Client: The target is an SCP2 domain-containing protein from vascular plants: MEESKLKAARLLLQMRDHLATDAGKELAEKVGFVYQLNISPKKLGVDEEIFVVDLKKGAVSKGPYEGKPDATFTFTDDDFLAISSGKLNPQMAFIRGKLKIKGSISAAQKFTPDIFPKPSKL

The starting binder is a nanobody, numbered sequentially along its chain: QVQLAESGGGLVQAGGSLRLSCAASGRTSSLNAMGWFRQAPGKERDFVAGIMLSDDSTYYADSVKGRFTITRDNYKNTLYLQMDSLKPEDTAVYYCKGASFYVEDGDGYEVWGQGTLVTVSS

Backbone model:
């Protein structure tokens, strides 16, 4: 993750650290799904980096999941950040062609900005 | 499967109005969102307007805000685009799109209509 040049990697590192806290463990229990994130720097499907947010184990890692994730999301780095911050509605991103969604409907519905730590300048 | 059929295109003078219709048939309950896109000659297909079928939330491209209105009729399974204050730059083939982005077996799904031509003369 530290070797990634995507802006997403910084947020995902913060999420990994958050999941080690009591609050983060409670969040992981409430959601309880495994997400794979396919993130491209500029154009969908070009130079993708793959991350896993495993909320069953409370882990975040780089590389494809060694099984079937509950949902897979494909977006650009900028669109991932916009979705995670709540500036871009995930359903509207999908109809606009900015987001591809594969997997369980119940898992996908729980992928909301609330699962990400809010950016803090402090 | 879902099938989409657009109608209502035609020739209109600048400043005029048209209403486009998109009739949806088949397994329409599988759709989560619908939208309108357009493609001018020599250009890529661009987003115009979208609607979330769960709550009727609407979204518009900046270029059409205040002039176009997307609506739907649940009884007829029909999506509408009311286009007012038309400009020559609105000339394009208009396409209806349906999408299901929450699927249990991982089949992300988009369906397109055949298109209807709108020509706006100066």
């Amino acid at each position: 993750m530290e070797e990634s040049k995507l802006k997403a990697a910084r947020l995902l590192l913060q999420m990994r650290d958050h999941l080690a806290t009591d609050a983060g463990k409670e969040l992981a229990e409430k959601v309880g799904f495994v997400y794979q994130l396919n993130i491209s720097p500029k154009k969908l499907g070009v130079d993708e980096e793959i991350f896993v947010v495993d909320l069953k184990k409370g882990a975040v890692s780089k590389g494809p999941y060694e099984g079937k994730p509950d949902a897979t999301f494909t977006f650009t780095d900028d669109d991932f950040l916009a979705i995670s911050s709540g500036k871009l509605n995930p359903q509207m991103a999908f109809i606009r062609g900015k987001l591809k969604i594969k997997g369980s409907i119940s898992a996908a519905q729980k992928f909301t900005p609330d699962i990400f730590p809010k950016p803090s300048k402090l | 499967q879902v099938q989409l059929a657009e109608s209502g295109g035609g020739l209109v003078q600048a400043g005029g109005s048209l209403r486009l219709s998109c009739a949806a048939s088949g397994r329409t309950s599988s759709l989560n969102a619908m939208g309108w896109f357009r493609q001018a000659p020599g250009k890529e297909r661009d987003f115009v307007a979208g609607i979330m079928l769960s709550d009727d939330s609407t979204y518009y491209a900046d270029s059409v805000k205040g002039r176009f209105t997307i609506t739907r009729d649940n009884y007829k399974n029909t999506l509408y685009l009311q286009m007012d204050s038309l400009k020559p730059e609105d000339t394009a083939v208009y396409y209806c799109k349906g999408a299901s982005f929450y699927v249990e077996d991982g089949d992300g799904y988009e369906v397109w209509g055949q298109g209807t031509l709108v020509t706006v003369s100066s």

Where do they meet?

Consultant: On a largely hydrophobic patch of the target: helical residues Gln91, Met92, Phe94 and Ile95, strand residue Ile101, and another helical stretch bearing Ile105, Ala108 and Gln109. All structures and binding effects here are computed, not measured.

Client: Take the binder's alanine 33 to isoleucine and glycine 35 to tryptophan.

Consultant: In CDR1, Ala33 rests against the target's Ile95, which Gly35 only grazes. The variant is predicted to bind much worse, with no reliable pose. Tryptophan may need more room than glycine leaves, though either substitution could be responsible.

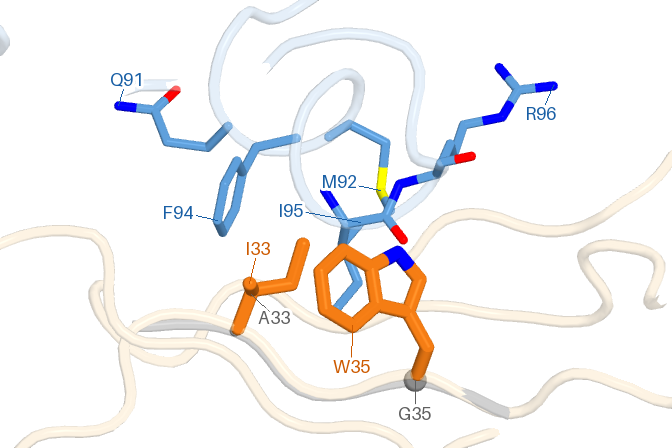
Alanine 33 to isoleucine and glycine 35 to tryptophan, overlaid on the earlier pose near target Ile95, with old side chains gray, new ones orange and target residues blue. Here and below, any dashes link polar atoms that lie close in one sampled model; only those that persist from model to model count as bonds in the text.

Client: What about methionine 52 to glutamine with lysine 97 to threonine?

Consultant: Met52 in CDR2 lies against the target's Gln91. Lys97 in CDR3 contacts target Ile95 and hydrogen-bonds to its backbone. This is a large predicted loss, without a dependable pose. Threonine is probably too short to preserve that bond.

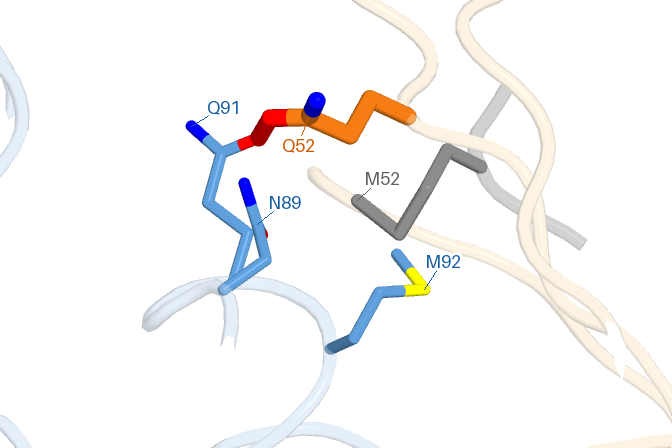
Methionine 52 to glutamine, beside target Asn89, Gln91 and Met92.

Client: And phenylalanine 101 to serine with valine 103 to leucine?

Consultant: Both are in CDR3. Phe101 meets the target's Gln91, Phe94 and Ile101, while Val103 skims its Gly103 and Ile105. Predicted binding is about the same, so neither substitution is kept. Ser101 still touches target Phe94 and Ile101, and Leu103 brushes target Lys102. The ring appears dispensable here.

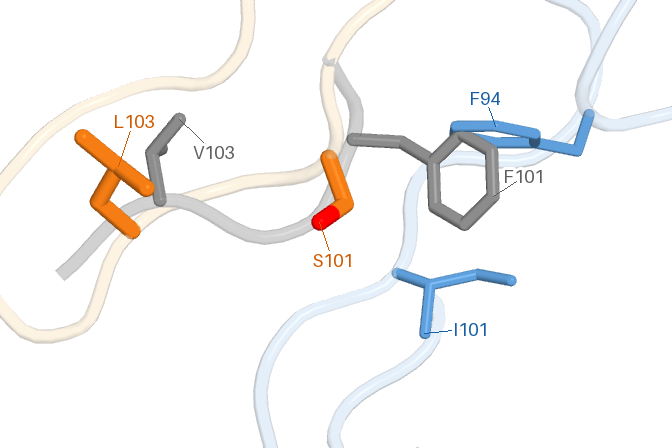
Phenylalanine 101 to serine and valine 103 to leucine, with the old binder overlaid on the new pose, near target Phe94 and Ile101.

Client: Glycine 50 to glutamate, plus phenylalanine 101 to tyrosine?

Consultant: Gly50 in CDR2 just reaches the target's Met92, and Phe101 sits against its Gln91, Phe94 and Ile101. The pair is predicted to bind far worse, and no trustworthy pose emerges. A charge crowded beside the nonpolar methionine is one possible cause.

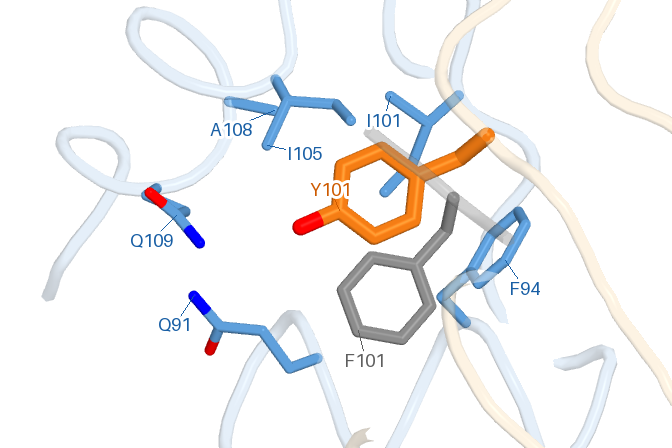
Phenylalanine 101 to tyrosine, near target Gln91, Phe94 and Ile101.

Client: Suppose we combine alanine 33 to leucine, methionine 52 to histidine and lysine 97 to phenylalanine.

Consultant: Ala33 and Lys97 both contact the target's Ile95, and Met52 its Gln91. A large predicted loss follows, with the pose uncertain. Phenylalanine cannot donate lysine's hydrogen bond, although the other substitutions may also matter.

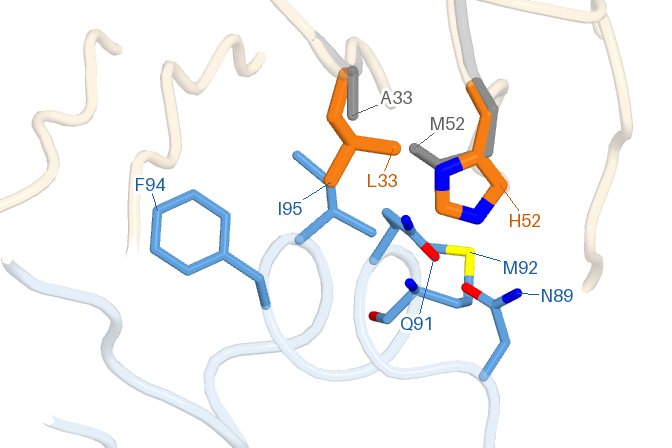
Methionine 52 to histidine and alanine 33 to leucine, overlaid on the earlier pose near target Gln91, Met92 and Ile95.

Client: How about alanine 33 to proline, lysine 97 to threonine and tyrosine 102 to histidine?

Consultant: Besides the two residues at target Ile95, this alters Tyr102 in CDR3, which covers the target's Ile105, Ala108 and Gln109. Again the variant is predicted to bind much worse and has no reliable pose. Losing Lys97 is a recurring suspect, but proline could distort the backbone, and histidine offers less hydrophobic surface.

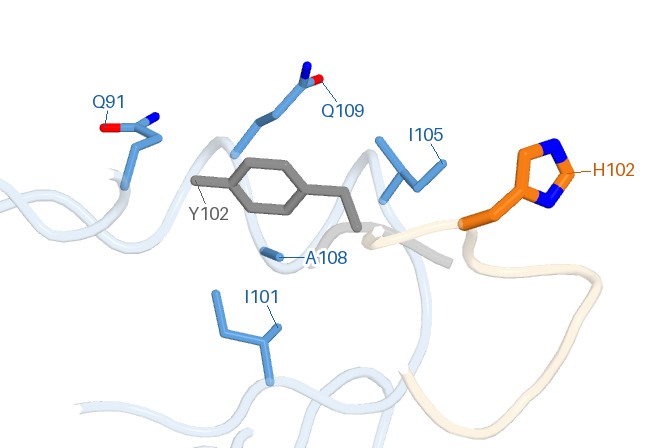
Tyrosine 102 to histidine, overlaid on the earlier pose near target Ile105, Ala108 and Gln109.

Client: Serine 100 to leucine, valine 103 to tyrosine and glutamate 104 to leucine?

Consultant: These CDR3 residues make only glancing contact, Ser100 with the target's Phe94, the others with its Gly103 and Ile105. The predicted loss is large, with no convincing pose. Such light contacts don't explain it; perhaps the loop changes shape.

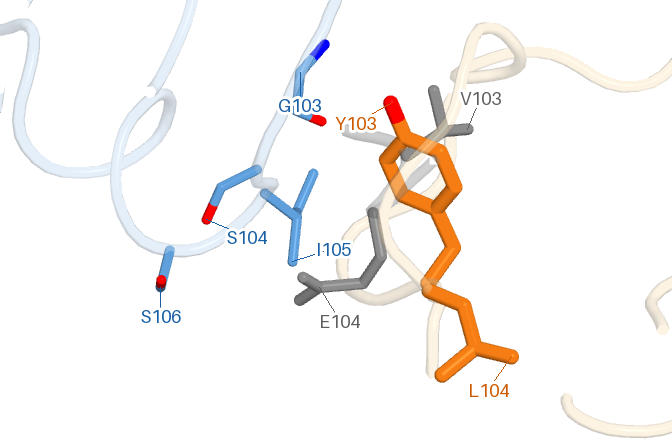
Glutamate 104 to leucine and valine 103 to tyrosine, near target Gly103, Ser104 and Ile105.

Client: What if glycine 35 to tryptophan accompanies phenylalanine 101 to tyrosine?

Consultant: Gly35 grazes the target's Ile95, and Phe101 contacts its Gln91, Phe94 and Ile101. This variant is predicted to bind far worse, without a settled pose. Both variants containing Trp35 fare badly, which is consistent with crowding there.

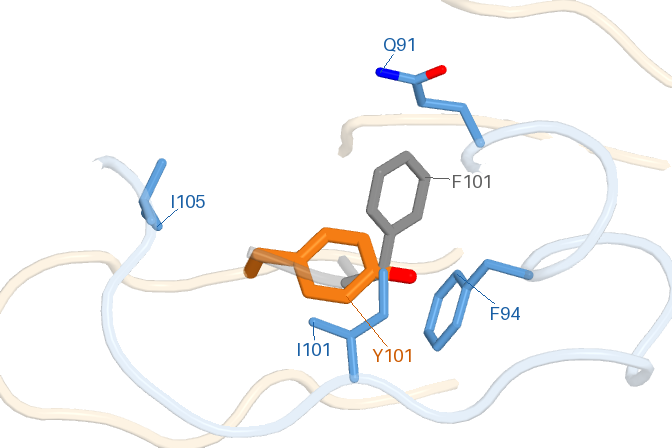
Phenylalanine 101 to tyrosine, overlaid on the earlier pose near target Gln91, Phe94 and Ile101.

Client: Consider alanine 33 to valine with methionine 52 to isoleucine.

Consultant: Ala33 touches the target's Ile95, and Met52 its Gln91. The pair is predicted to bind better and becomes the best design so far. Both contacts persist, while Val33 adds target Gln91 and Ile52 adds target Met92. Compact, branched side chains seem to fill the space along this helix, though their contributions can't be separated.

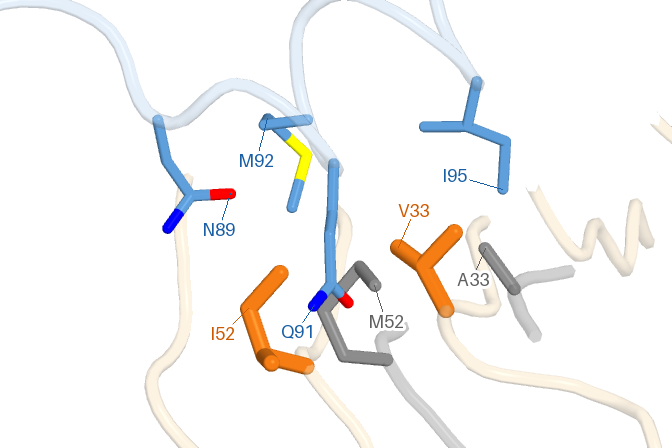
Methionine 52 to isoleucine and alanine 33 to valine, against target Gln91, Met92 and Ile95.

Client: On that design, lysine 97 to tyrosine and phenylalanine 101 to tryptophan?

Consultant: Lys97 bonds to the backbone of target Ile95, and Phe101 now touches the target's Ala108 as well as Gln91, Phe94 and Ile101. The result is a large predicted loss, with no dependable pose. As with threonine and phenylalanine, displacing the lysine may be the cause.

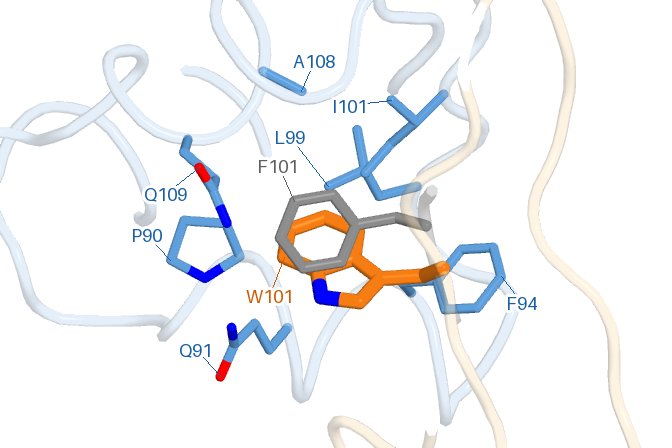
Phenylalanine 101 to tryptophan, near target Gln91, Phe94, Ile101 and Ala108.

Client: Phenylalanine 101 to serine with glutamate 104 to tyrosine?

Consultant: Phe101 has those same contacts, and Glu104 has no consistent partner. Predicted binding is essentially unchanged, so the best design so far stands. Ser101 retains only target Phe94, while Tyr104 skims the target's Gly103, Ser104 and Ile105. The contacts don't explain why losing the ring costs so little.

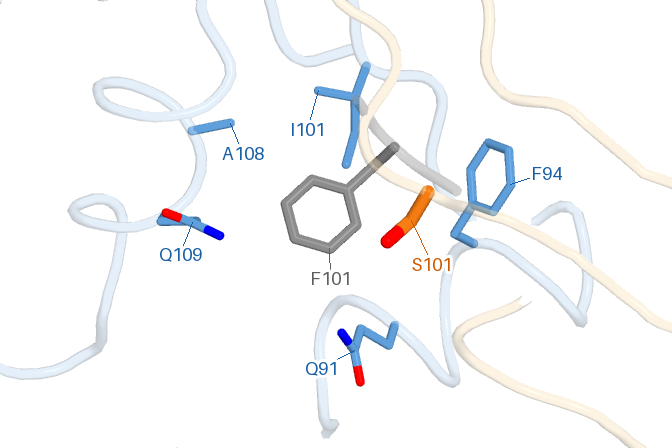
Phenylalanine 101 to serine, near target Gln91, Phe94 and Ile101.

Client: What of glycine 35 to proline, glycine 50 to lysine and phenylalanine 101 to tyrosine?

Consultant: The glycines lightly touch the target's Ile95 and Met92 respectively, and Phe101 lies in its site by target Phe94. Together these are predicted to bind much worse, leaving the pose unresolved. The glycines may occupy spaces too tight for their replacements.

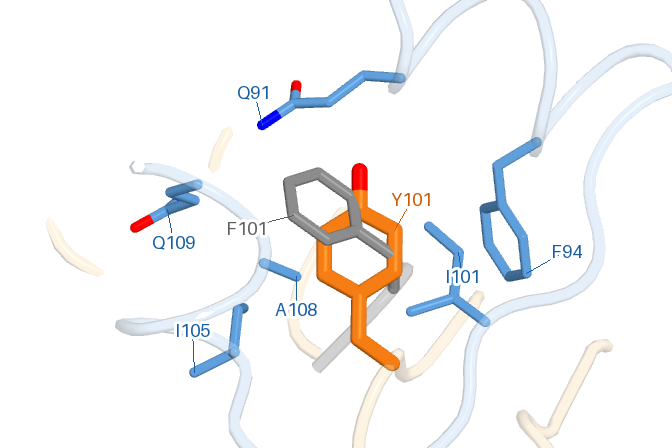
Phenylalanine 101 to tyrosine, near target Phe94, Ile101 and Ala108.

Client: And phenylalanine 101 to tryptophan with glycine 108 to arginine?

Consultant: Gly108 in CDR3 brushes the target's Phe94 and Ile101, both also contacted by Phe101. There is no real predicted change, and neither is kept. Trp101 gains target Pro90 but loses Ala108, and Arg108 leans on target Phe94. Tryptophan apparently fits, which points to Tyr97 in the earlier loss.

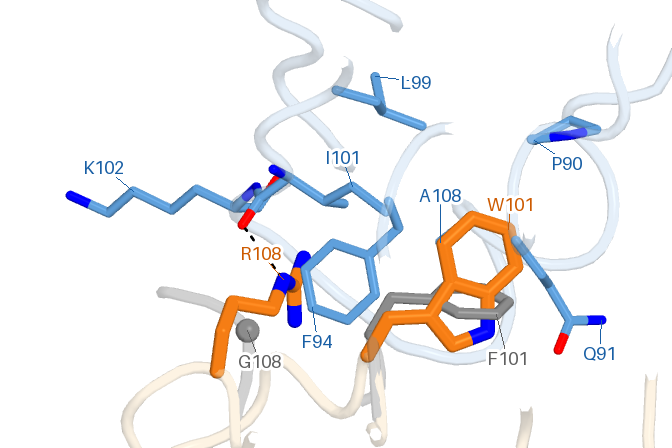
Phenylalanine 101 to tryptophan and glycine 108 to arginine, near target Pro90, Phe94 and Ile101.

Client: Phenylalanine 101 to tyrosine, aspartate 107 to glutamate and glutamate 110 to leucine?

Consultant: All are in CDR3. Phe101 contacts the target's Gln91, Phe94, Ile101 and Ala108, Asp107 grazes its Ile101 and Lys102, and Glu110 has no stable contact. This is a predicted gain, and all three enter the best design so far.

Tyr101 trades target Ala108 for Pro90 and Leu99, Glu107 lies against target Lys102, and Leu110 meets target Phe94. The binder's Gly106 also forms a backbone hydrogen bond with target Gly103. Better hydrophobic coverage plausibly helps, though no substitution is isolated. Since Tyr101 is accommodated, its earlier losses more likely came from positions 35 and 50.

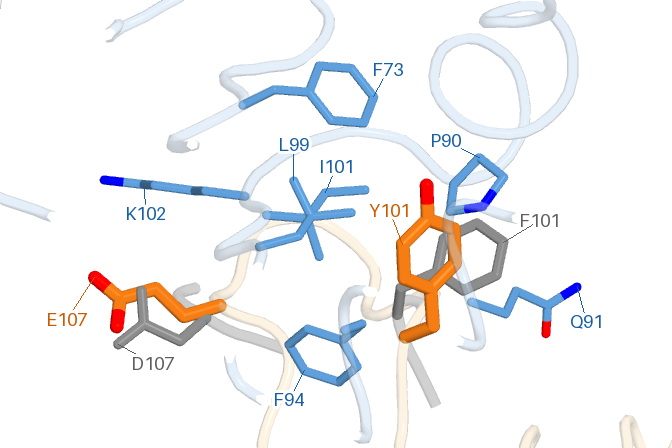
Phenylalanine 101 to tyrosine and aspartate 107 to glutamate, near target Pro90, Phe94, Leu99 and Lys102.

Client: From there, glycine 50 to phenylalanine and tyrosine 59 to alanine?

Consultant: Gly50 is at the edge of target Met92. Tyr59, also in CDR2, contacts the target's Met92 and Asn89, hydrogen-bonding to the latter. The variant is predicted to bind far worse, with no reliable pose. Alanine cannot replace the tyrosine's ring or hydroxyl, and phenylalanine may crowd position 50.

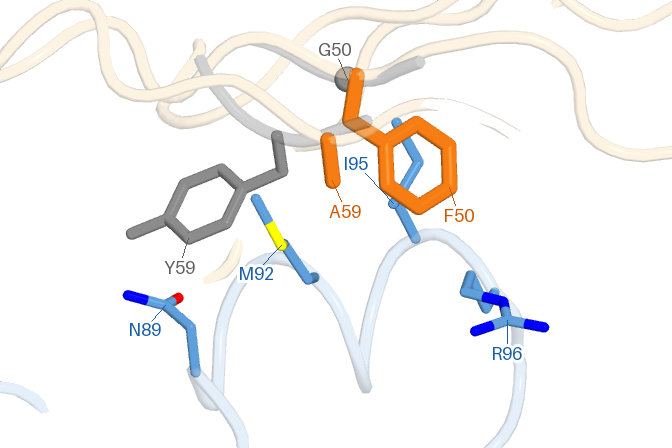
Tyrosine 59 to alanine and glycine 50 to phenylalanine, near target Asn89 and Met92.

Client: Isoleucine 51 to lysine with glycine 106 to arginine?

Consultant: Ile51 in CDR2 has no lasting target contact, and Gly106 in CDR3 makes the backbone bond to target Gly103. The pair is predicted to bind better, so both join the best design so far. Lys51 stays clear of the target. Arg106 loses the bond and only skims the target's Ile101, Lys102 and Gly103, while the binder's Glu104 now rests on target Ser104. The loop may settle differently, but these contacts don't clearly explain the gain.

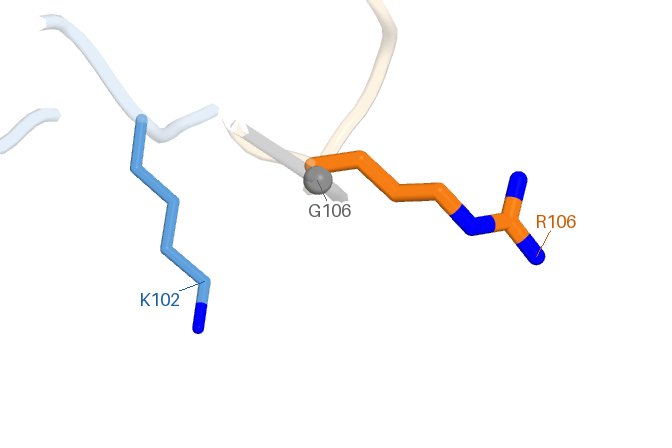
Glycine 106 to arginine, beside target Lys102.

Client: What about asparagine 32 to tyrosine and serine 100 to threonine?

Consultant: Asn32 in CDR1 grazes the target's Gln91, and Ser100 its Phe94. This brings a large predicted loss. Tyr32 presses against both target residues, and Thr100 makes no consistent contact. The binder's Tyr101 leaves target Pro90, Gln91 and Leu99 and picks up Ile105, suggesting that the new ring competes for its space.

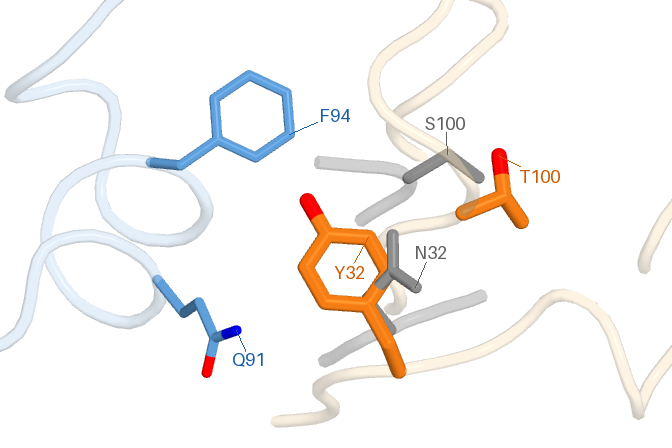
Asparagine 32 to tyrosine and serine 100 to threonine, near target Gln91 and Phe94.

Client: Which design is best overall?

Consultant: The one carrying Val33, Lys51, Ile52, Tyr101, Arg106, Glu107 and Leu110. It has a confidently modelled interface and is predicted to bind far better than the start.

Its sequence is: QVQLAESGGGLVQAGGSLRLSCAASGRTSSLNVMGWFRQAPGKERDFVAGKILSDDSTYYADSVKGRFTITRDNYKNTLYLQMDSLKPEDTAVYYCKGASYYVEDREGYLVWGQGTLVTVSS

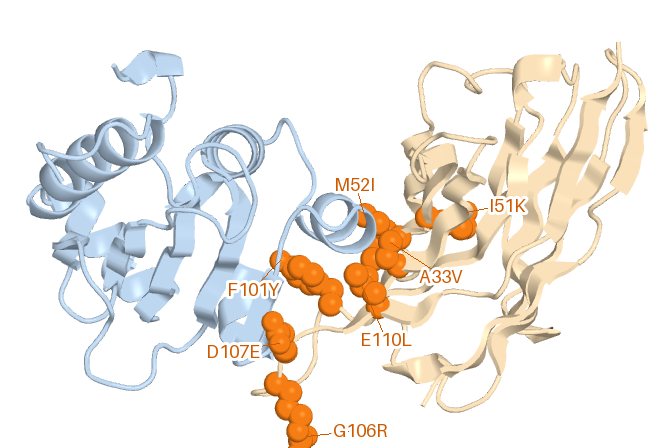
The whole final complex, with the target pale blue, the binder pale orange and side chains that differ from the start as orange spheres.

Client: So what does this target want from a binder?

Consultant: The predictions favor hydrophobic cover for the target's helix from Pro90 to Arg96. On the binder, that means compact Val33 and Ile52, aromatic Phe37, Phe47 and Tyr59, and Ala99 and Leu110 against target Phe94 and Ile95. Lys97 supplies a hydrogen bond to the backbone of target Ile95, and Tyr102 covers target Ile105, Ala108 and Gln109. Position 101 is permissive, with tyrosine in the best design.

The target's strand takes polar partners. The binder's Asp105 forms a salt bridge with target Lys68 and a backbone bond with target Gly103, while binder Gly108 and Glu104 bond to the backbones of target Ile101 and Ile105 respectively.

The predictions argue against replacing the binder's Gly35, Gly50 or Lys97, and more tentatively against shrinking Tyr59 or Tyr102 or adding a ring at 32. Every variant changes several residues, so these preferences remain inferences.